Nanobody variants against UPF0102 protein GX276_04495

The target was UPF0102 protein GX276_04495 from a Clostridiaceae bacterium.

Target sequence: MRTLTCKQNIIKGQVAEQAAVDYLVGLGYQILARNYRVHRLGELDLIAELEGKLTVVEVKARHRADLYGGLESSITPAKLRRIRRTTSFYLQENRLMHKDVYILAIFVKIDQWGKSTELSVVPIEWR

Starting nanobody, numbered sequentially along the chain: QVQLVESGGGLVQPGGSLRLSCAASGFDSDDYSMGWYRQAPGKQRELVARFNRDGTKDYADSVKGRFTISGDNAKNTVYLQMNSLKPEDTAVYYCNAFEPLGPGALHAAFYWGQGTQVTVSS

Structure prediction before any mutation:
């Protein structure tokens, strides 16, 4: 059932995003924005800051069988280009074009009961 | 094996108080944080309060001034003192622990208790 599967994926995405927020805040980050969207350009899952370093975070939910071996393939060059462009718009809109920008991919493992169990972070080069 | 055991839920009238407890065991280190989430029927699980690793505390806006999280390091326990309870606080309350793992904390594990029901009604 496409409608049921879509709702399950939305719920898993929300669980993963909250786990990523909890991880970031637990490490001292300040969350600046969630689900920042630019019409017809793209969306950023999280924008956070630690010690003046602005960090854009892409969050992906994964089930148990889809572990670390496939993490890098989840962020395509096309997705990266959208992230960079949407981030540039955010920087311009907030007069932050002088800031150093970092990108993190955060992968959250969600079990069969819908609970986050593990989290992995992959830093991505900003270009 | 990490275990989180909640207690202290129950039925209470509006304006009443409850104190939740969560005892943690099975961690390999002291480098973890604990907190409380809640989930009302048909709603998403939400953070209520967190006791951060640096000793600071975070609260959801809806509970600030009414709820207090505290810890007992000697017993690996966190508490949630809930005062001035309202019907909208009715939910299952879950203890959660977050443990950063590995060099640079690039991995983390999350653990959940079974939950304890809090019902606030006349």
């Amino acid at each position: 059932m496409r409608t049921l599967t879509c709702k399950q994926n939305i719920i898993k995405g929300q669980v993963a995003e909250q786990a990523a927020v909890d991880y970031l805040v637990g490490l001292g980050y300040q969350i600046l924005a969630r689900n920042y969207r630019v019409h017809r350009l793209g969306e950023l899952d999280l924008i956070a800051e630690l010690e003046g370093k602005l960090t854009v975070v892409e969050v992906k939910a994964r089930h148990r069988a889809d572990l670390y071996g496939g993490l890098e393939s989840s962020i395509t060059p096309a997705k990266l280009r959208r992230i960079r462009r949407t981030t540039s718009f955010y920087l311009q809109e907030n007069r932050l074009m002088h800031k150093d920008v970092y990108i993190l991919a955060i992968f959250v493992k969600i079990d069969q009961w819908g609970k986050s169990t593990e989290l992995s972070v992959v830093p991505i080069e900003w270009r | 094996q990490v275990q989180l055991v909640e207690s202290g839920g129950g039925l209470v009238q509006p304006g009443g108080s409850l104190r939740l407890s969560c005892a943690a065991s099975g961690f390999d280190s002291d480098d973890y944080s604990m907190g409380w989430y809640r989930q009302a029927p048909g709603k998403q699980r939400e953070l209520v309060a967190r006791f951060n690793r640096d000793g600071t505390k975070d609260y959801a806006d809806s509970v600030k001034g009414r709820f207090t999280i505290s810890g007992d390091n000697a017993k690996n326990t966190v508490y949630l003192q809930m005062n001035s309870l309202k019907p909208e606080d009715t939910a299952v309350y879950y203890c959660n622990a977050f443990e950063p793992l590995g060099p640079g904390a690039l991995h983390a594990a999350f653990y959940w208790g079974q939950g304890t029901q809090v019902t606030v009604s006349s």

All structures and outcomes here were predicted by computation, and none was measured.

With R50I, H107Y and A109L, the binder likely ranked far below the starting design. In CDR2, Arg50 had formed a salt bridge with target Asp22, which isoleucine cannot make. In CDR3, His107 had hydrogen-bonded to target Ser120, while Ala109 only grazed the target. The variant had no reliable pose, and no single replacement could be blamed.

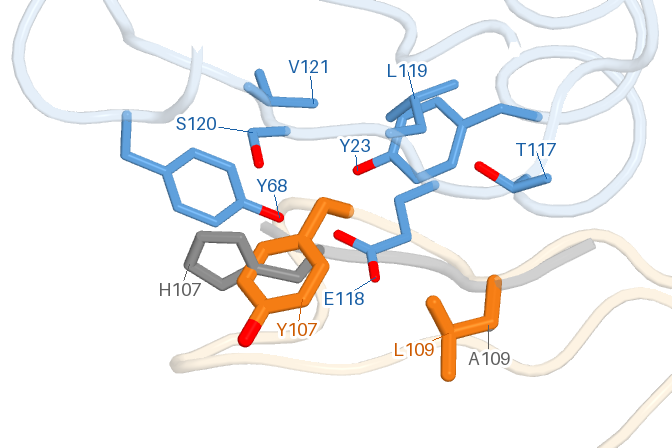
H107Y and A109L laid onto the earlier pose near target Thr117 to Val121, with old side chains gray, new ones orange and target residues blue. Only one of the repeated predictions is pictured each time, with dashes for its possible hydrogen bonds; a bond that most other predictions lack is treated as absent in the text.

Computationally, the binder carrying D58G, L106V and F110S bound much less favorably than the starting design. Asp58 in CDR2 had been peripheral, but Leu106 and Phe110 in CDR3 had paired backbone to backbone with target Val121 and Thr117. Phe110 had also covered target Ala19 and Leu119. Small, polar serine plausibly left that greasy patch bare, although the pose was too uncertain to tell.

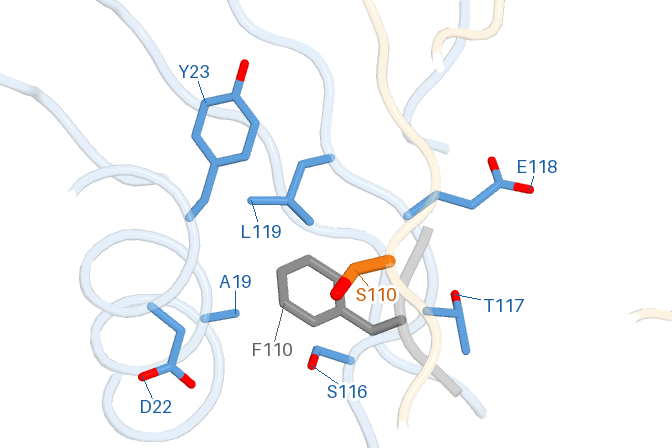
F110S near target Ala19, Thr117 and Leu119.

R50K, L106V and A108K together were likely very detrimental to binding. Lysine kept the charge at binder position 50, with different reach and geometry. Ala108 had sat against target Tyr23 and shared a backbone hydrogen bond with target Leu119, so a long, charged side chain may have fitted poorly there. No dependable pose emerged to separate the effects.

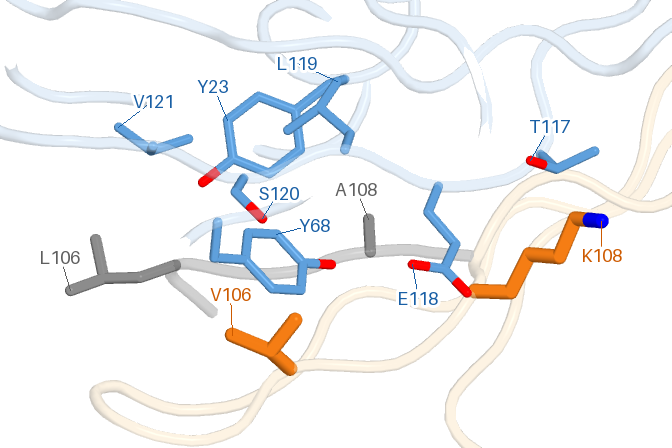
L106V and A108K laid onto the earlier pose near target Tyr23, Leu119 and Val121.

F110W alone was expected to lower affinity sharply. The binder's Phe110 had lain between target Ala19 on a helix and Thr117 and Leu119 on a strand. Tryptophan could not be placed with confidence, suggesting that its larger ring exceeded the available room.

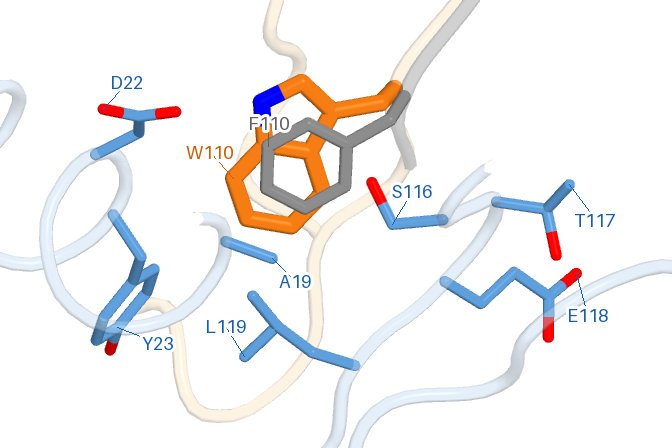
F110W near target Ala19, Tyr23, Thr117 and Leu119.

Predicted binding after F98L was greatly reduced, tentatively. Phe98 in CDR3 had rested on target Tyr23. Leucine kept the position hydrophobic, yet the pose became unreliable, and that contact did not explain so large a loss.

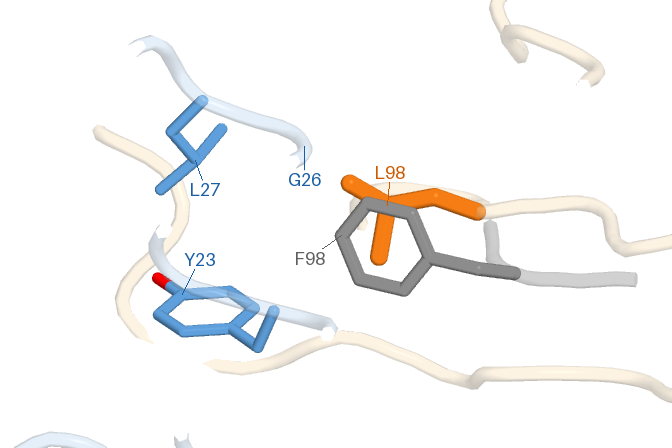
F98L near target Tyr23, Gly26 and Leu27.

With R50N, R53N and L106V, the binder likely ranked far below the starting design, again without a trustworthy pose. Arg53 in CDR2 had only brushed target Gly26 and Leu27. Neutral asparagine at binder position 50 could not preserve the salt bridge to target Asp22, and valine shortened the side chain facing target Val121. Either might have mattered.

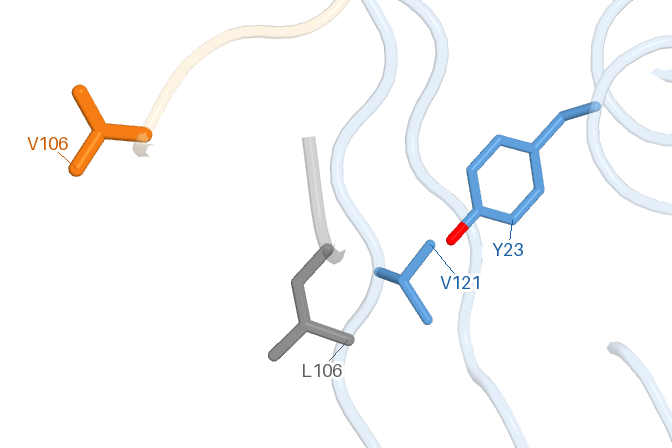
L106V laid onto the earlier pose near target Tyr23 and Val121.

Computationally, the binder carrying N52F, P100L and H107S bound more favorably than the starting design. Asn52 in CDR2 and Pro100 in CDR3 had made no lasting target contact. Now Phe52 lay over target Val25 and Gly26, and Leu100 met target Tyr23 and Leu27. Ser107 gave up the histidine's hydrogen bond to target Ser120. Elsewhere, binder Leu47 reached target Gln18, and binder Phe98 reached target Asp22. Burying more of the helix's nonpolar surface plausibly helped, though no replacement was isolated. All three were carried forward in the best design so far.

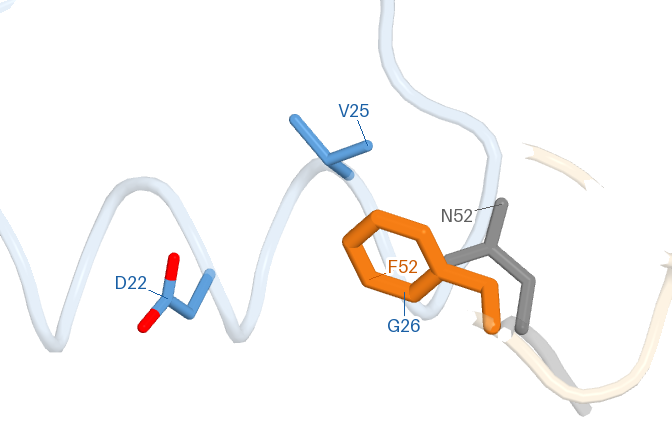
N52F near target Asp22, Val25 and Gly26.

F98L, made on this new background, was likely beneficial for binding relative to the best design so far. Leu98 touched target Asp22 and Tyr23 just as Phe98 had, so the contacts did not explain the gain. The same replacement had fared badly in the starting design; perhaps the smaller side chain fitted better once Phe52 and Leu100 shared the helix. Leu98 was carried forward.

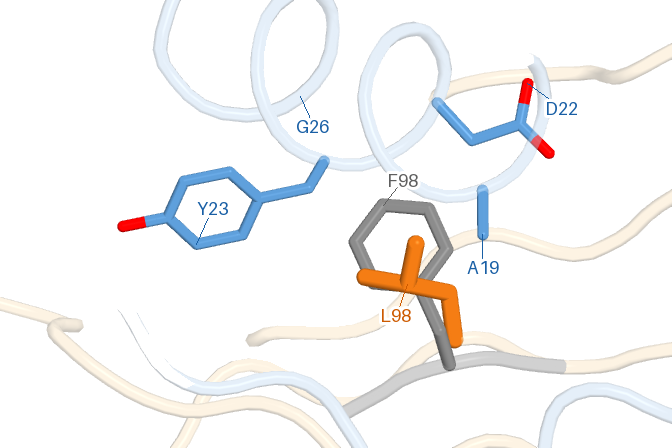
F98L near target Ala19, Asp22, Tyr23 and Gly26.

A109Q in CDR3 was expected to leave affinity about intact. Ala109 had hardly reached target Thr117, whereas glutamine hydrogen-bonded to its backbone. The new bond may have done little more than replace one to water. Alanine stayed.

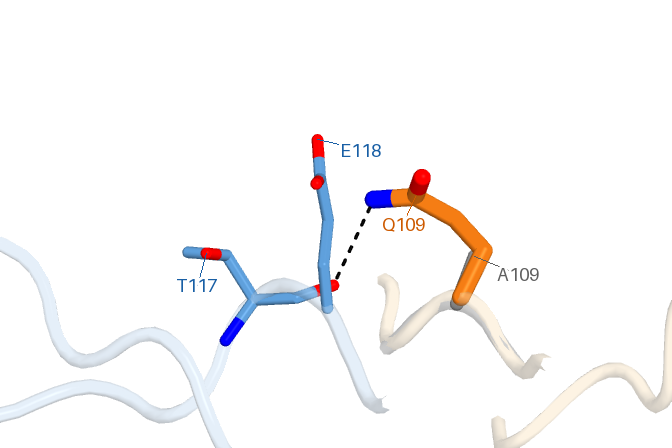
A109Q near target Thr117 and Glu118.

Predicted binding after D58K was essentially unchanged, tentatively. The binder's Asp58 had sat near the like-charged target Asp22, and lysine removed that pairing and leaned on target Val25. Any repulsion had apparently cost little. The replacement was not kept.

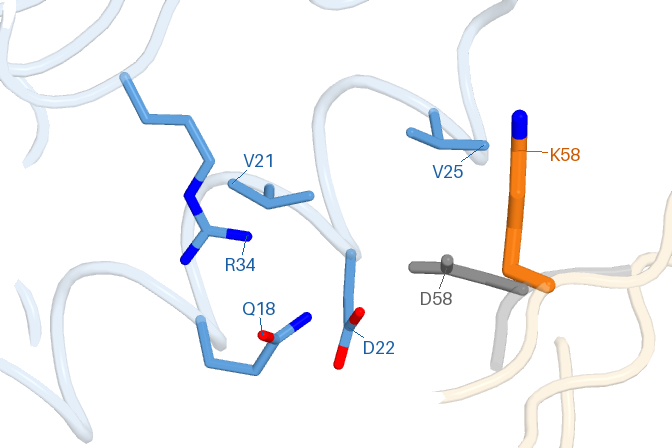
D58K near target Gln18, Asp22 and Val25.

With D31F, A109Q and F110L, the binder likely ranked alongside the best design so far. Position 31 in CDR1 made no steady contact before or after. Gln109 hydrogen-bonded to target Ser116 and the Thr117 backbone. Leu110 kept the backbone bond to target Thr117 and contact with Ala19 and Leu119, while turning toward Asp22 and Tyr23.

The pose also shifted. Binder Tyr32 and Ser33 reached target Leu27 and Gly26, and binder Arg45 formed a salt bridge with target Asp22. Binder Tyr37 lost target Gln18 and Asp22, and binder Gln44 lost target Ile11. Gains and losses seemed to cancel, and nothing was carried forward.

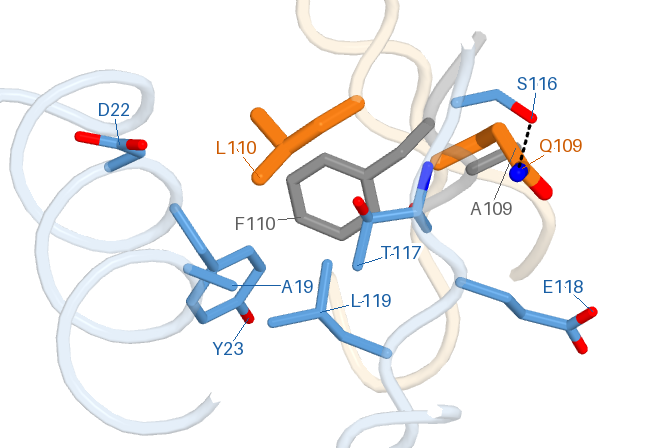
F110L and A109Q near target Ala19, Asp22, Tyr23 and Ser116 to Leu119.

Computationally, the binder carrying A105G, A109Q and F110L bound comparably to the best design so far. Gly105 in CDR3 kept the backbone hydrogen bond to target Tyr23, which evidently needed no side chain. Gln109 again bonded to the target's Thr117 backbone. Leu110 lost target Ala19 and Leu119 but stayed against Ser116 to Glu118, with its backbone pairing intact. Leucine thus seemed tolerable here, at least beside Gln109. These replacements were not kept.

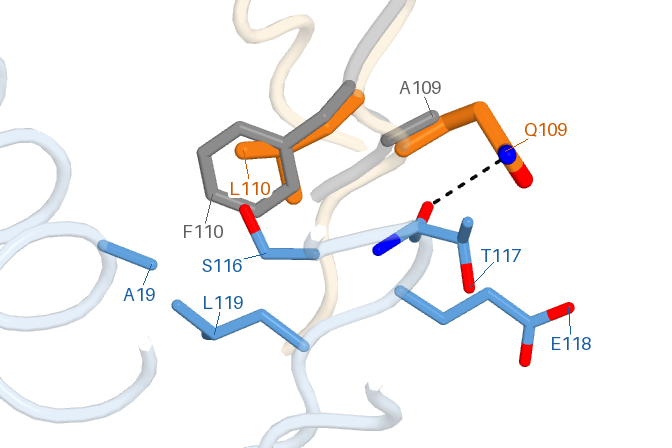
F110L and A109Q near target Ala19 and Ser116 to Leu119.

L106Y was likely very detrimental to binding relative to the best design so far. The binder's Leu106 had met target Val121 through both backbone and side chain. With tyrosine the pose became uncertain, possibly because a long, rigid ring could not sit there while the backbones stayed paired. Leucine stayed.

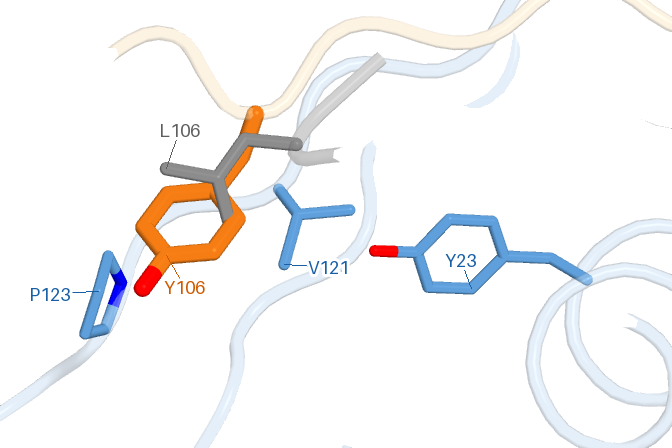
L106Y near target Tyr23, Val121 and Pro123.

A105P was expected to lower affinity sharply and was not kept. The binder's Ala105 had hydrogen-bonded through its backbone to target Tyr23. Proline lacks an amide hydrogen and restricts backbone angles, so it may have disrupted that bond or the loop's shape, where flexible glycine had not. No credible pose remained.

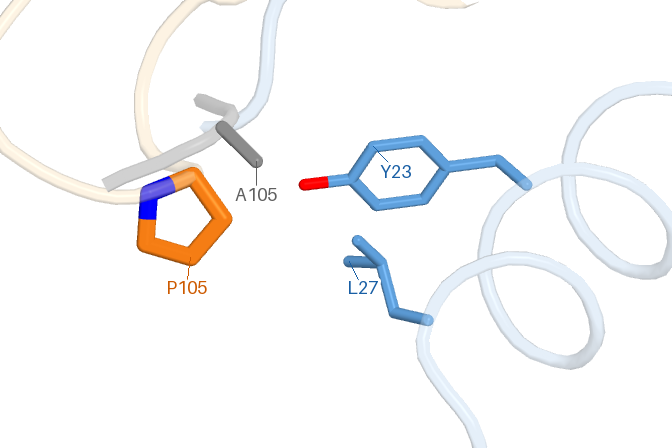
A105P near target Tyr23 and Leu27.

Predicted binding after F52Q, T56S and L98A was greatly reduced, tentatively. Gln52 still touched target Val25 but no longer Gly26, Ser56 in CDR2 lost a faint contact with target Val25, and Ala98 fell short of target Asp22 and Tyr23. Binder Tyr37 and Leu47 also left target Gln18, and binder Arg50 lost its salt bridge. Thinning the hydrophobic cover probably loosened the hold on the whole helix. None of the three was kept.

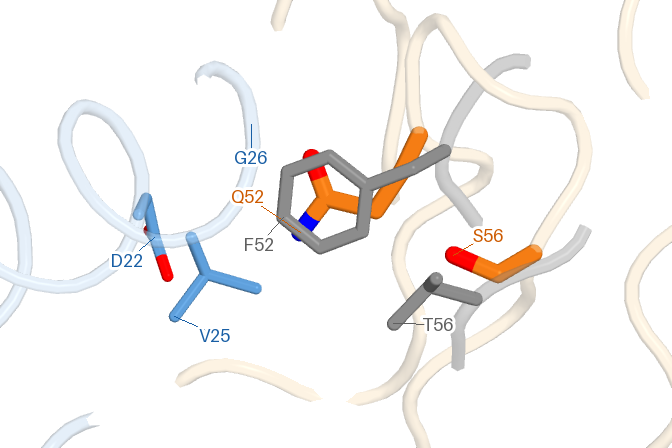
F52Q and T56S near target Asp22, Val25 and Gly26.

With F52Y, L100P and A109S, the binder likely ranked far below the best design so far, and its pose was unreliable. Tyrosine added a hydroxyl to the ring that had covered target Val25 and Gly26, and serine altered a marginal contact with target Thr117. Proline removed the leucine that had rested on target Tyr23, a plausible but unisolated cause. These replacements were dropped.

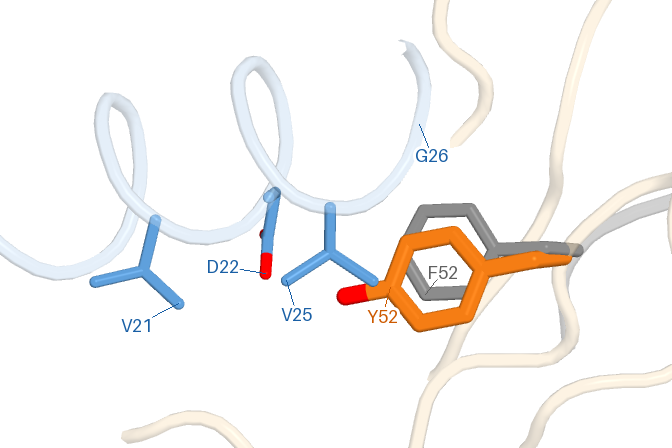
F52Y laid onto the earlier pose near target Val21, Asp22, Val25 and Gly26.

The best design overall carried N52F, F98L, P100L and H107S. It had a confidently modelled interface and was predicted to bind far better than the starting design.

Final sequence: QVQLVESGGGLVQPGGSLRLSCAASGFDSDDYSMGWYRQAPGKQRELVARFFRDGTKDYADSVKGRFTISGDNAKNTVYLQMNSLKPEDTAVYYCNALELLGPGALSAAFYWGQGTQVTVSS

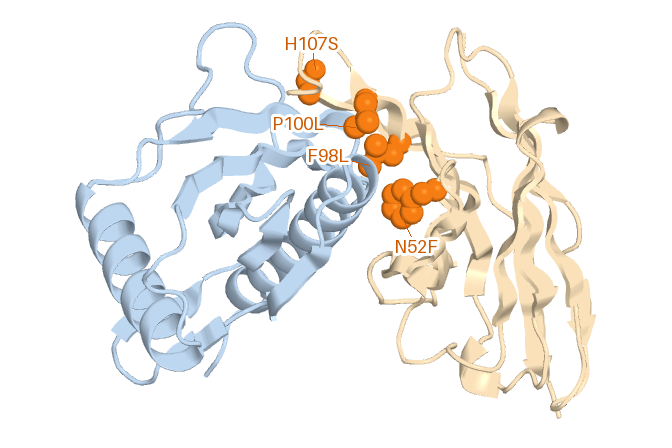
The whole final complex, with the target pale blue, the binder pale orange and side chains that differ from the start as orange spheres.

The predictions favored a binder that held both a target helix and a target strand. On the helix, they favored hydrophobic side chains: binder Phe52 over target Val25 and Gly26, and binder Leu98 and Leu100 against target Tyr23, with Leu98 preferred only after the replacements at 52, 100 and 107. Target Asp22 was met by a salt bridge from binder Arg50 and a hydrogen bond from binder Tyr37. Every variant replacing Arg50 fared poorly, though always with other changes.

Along the strand, the predictions favored CDR3 backbone pairing from binder Leu106, Ala108 and Phe110 to target Val121, Leu119 and Thr117, with framework Trp112 beside target Lys115 and Ser116. The binder was best served by alanine or glycine at 105, leucine at 106, and phenylalanine or possibly leucine at 110. An extra hydrogen bond at 109 or a charge reversal at 58 brought no predicted gain. The predictions argued against proline at 105, tyrosine at 106 and tryptophan at 110 and, less directly, against shrinking the hydrophobic side chains that covered the helix.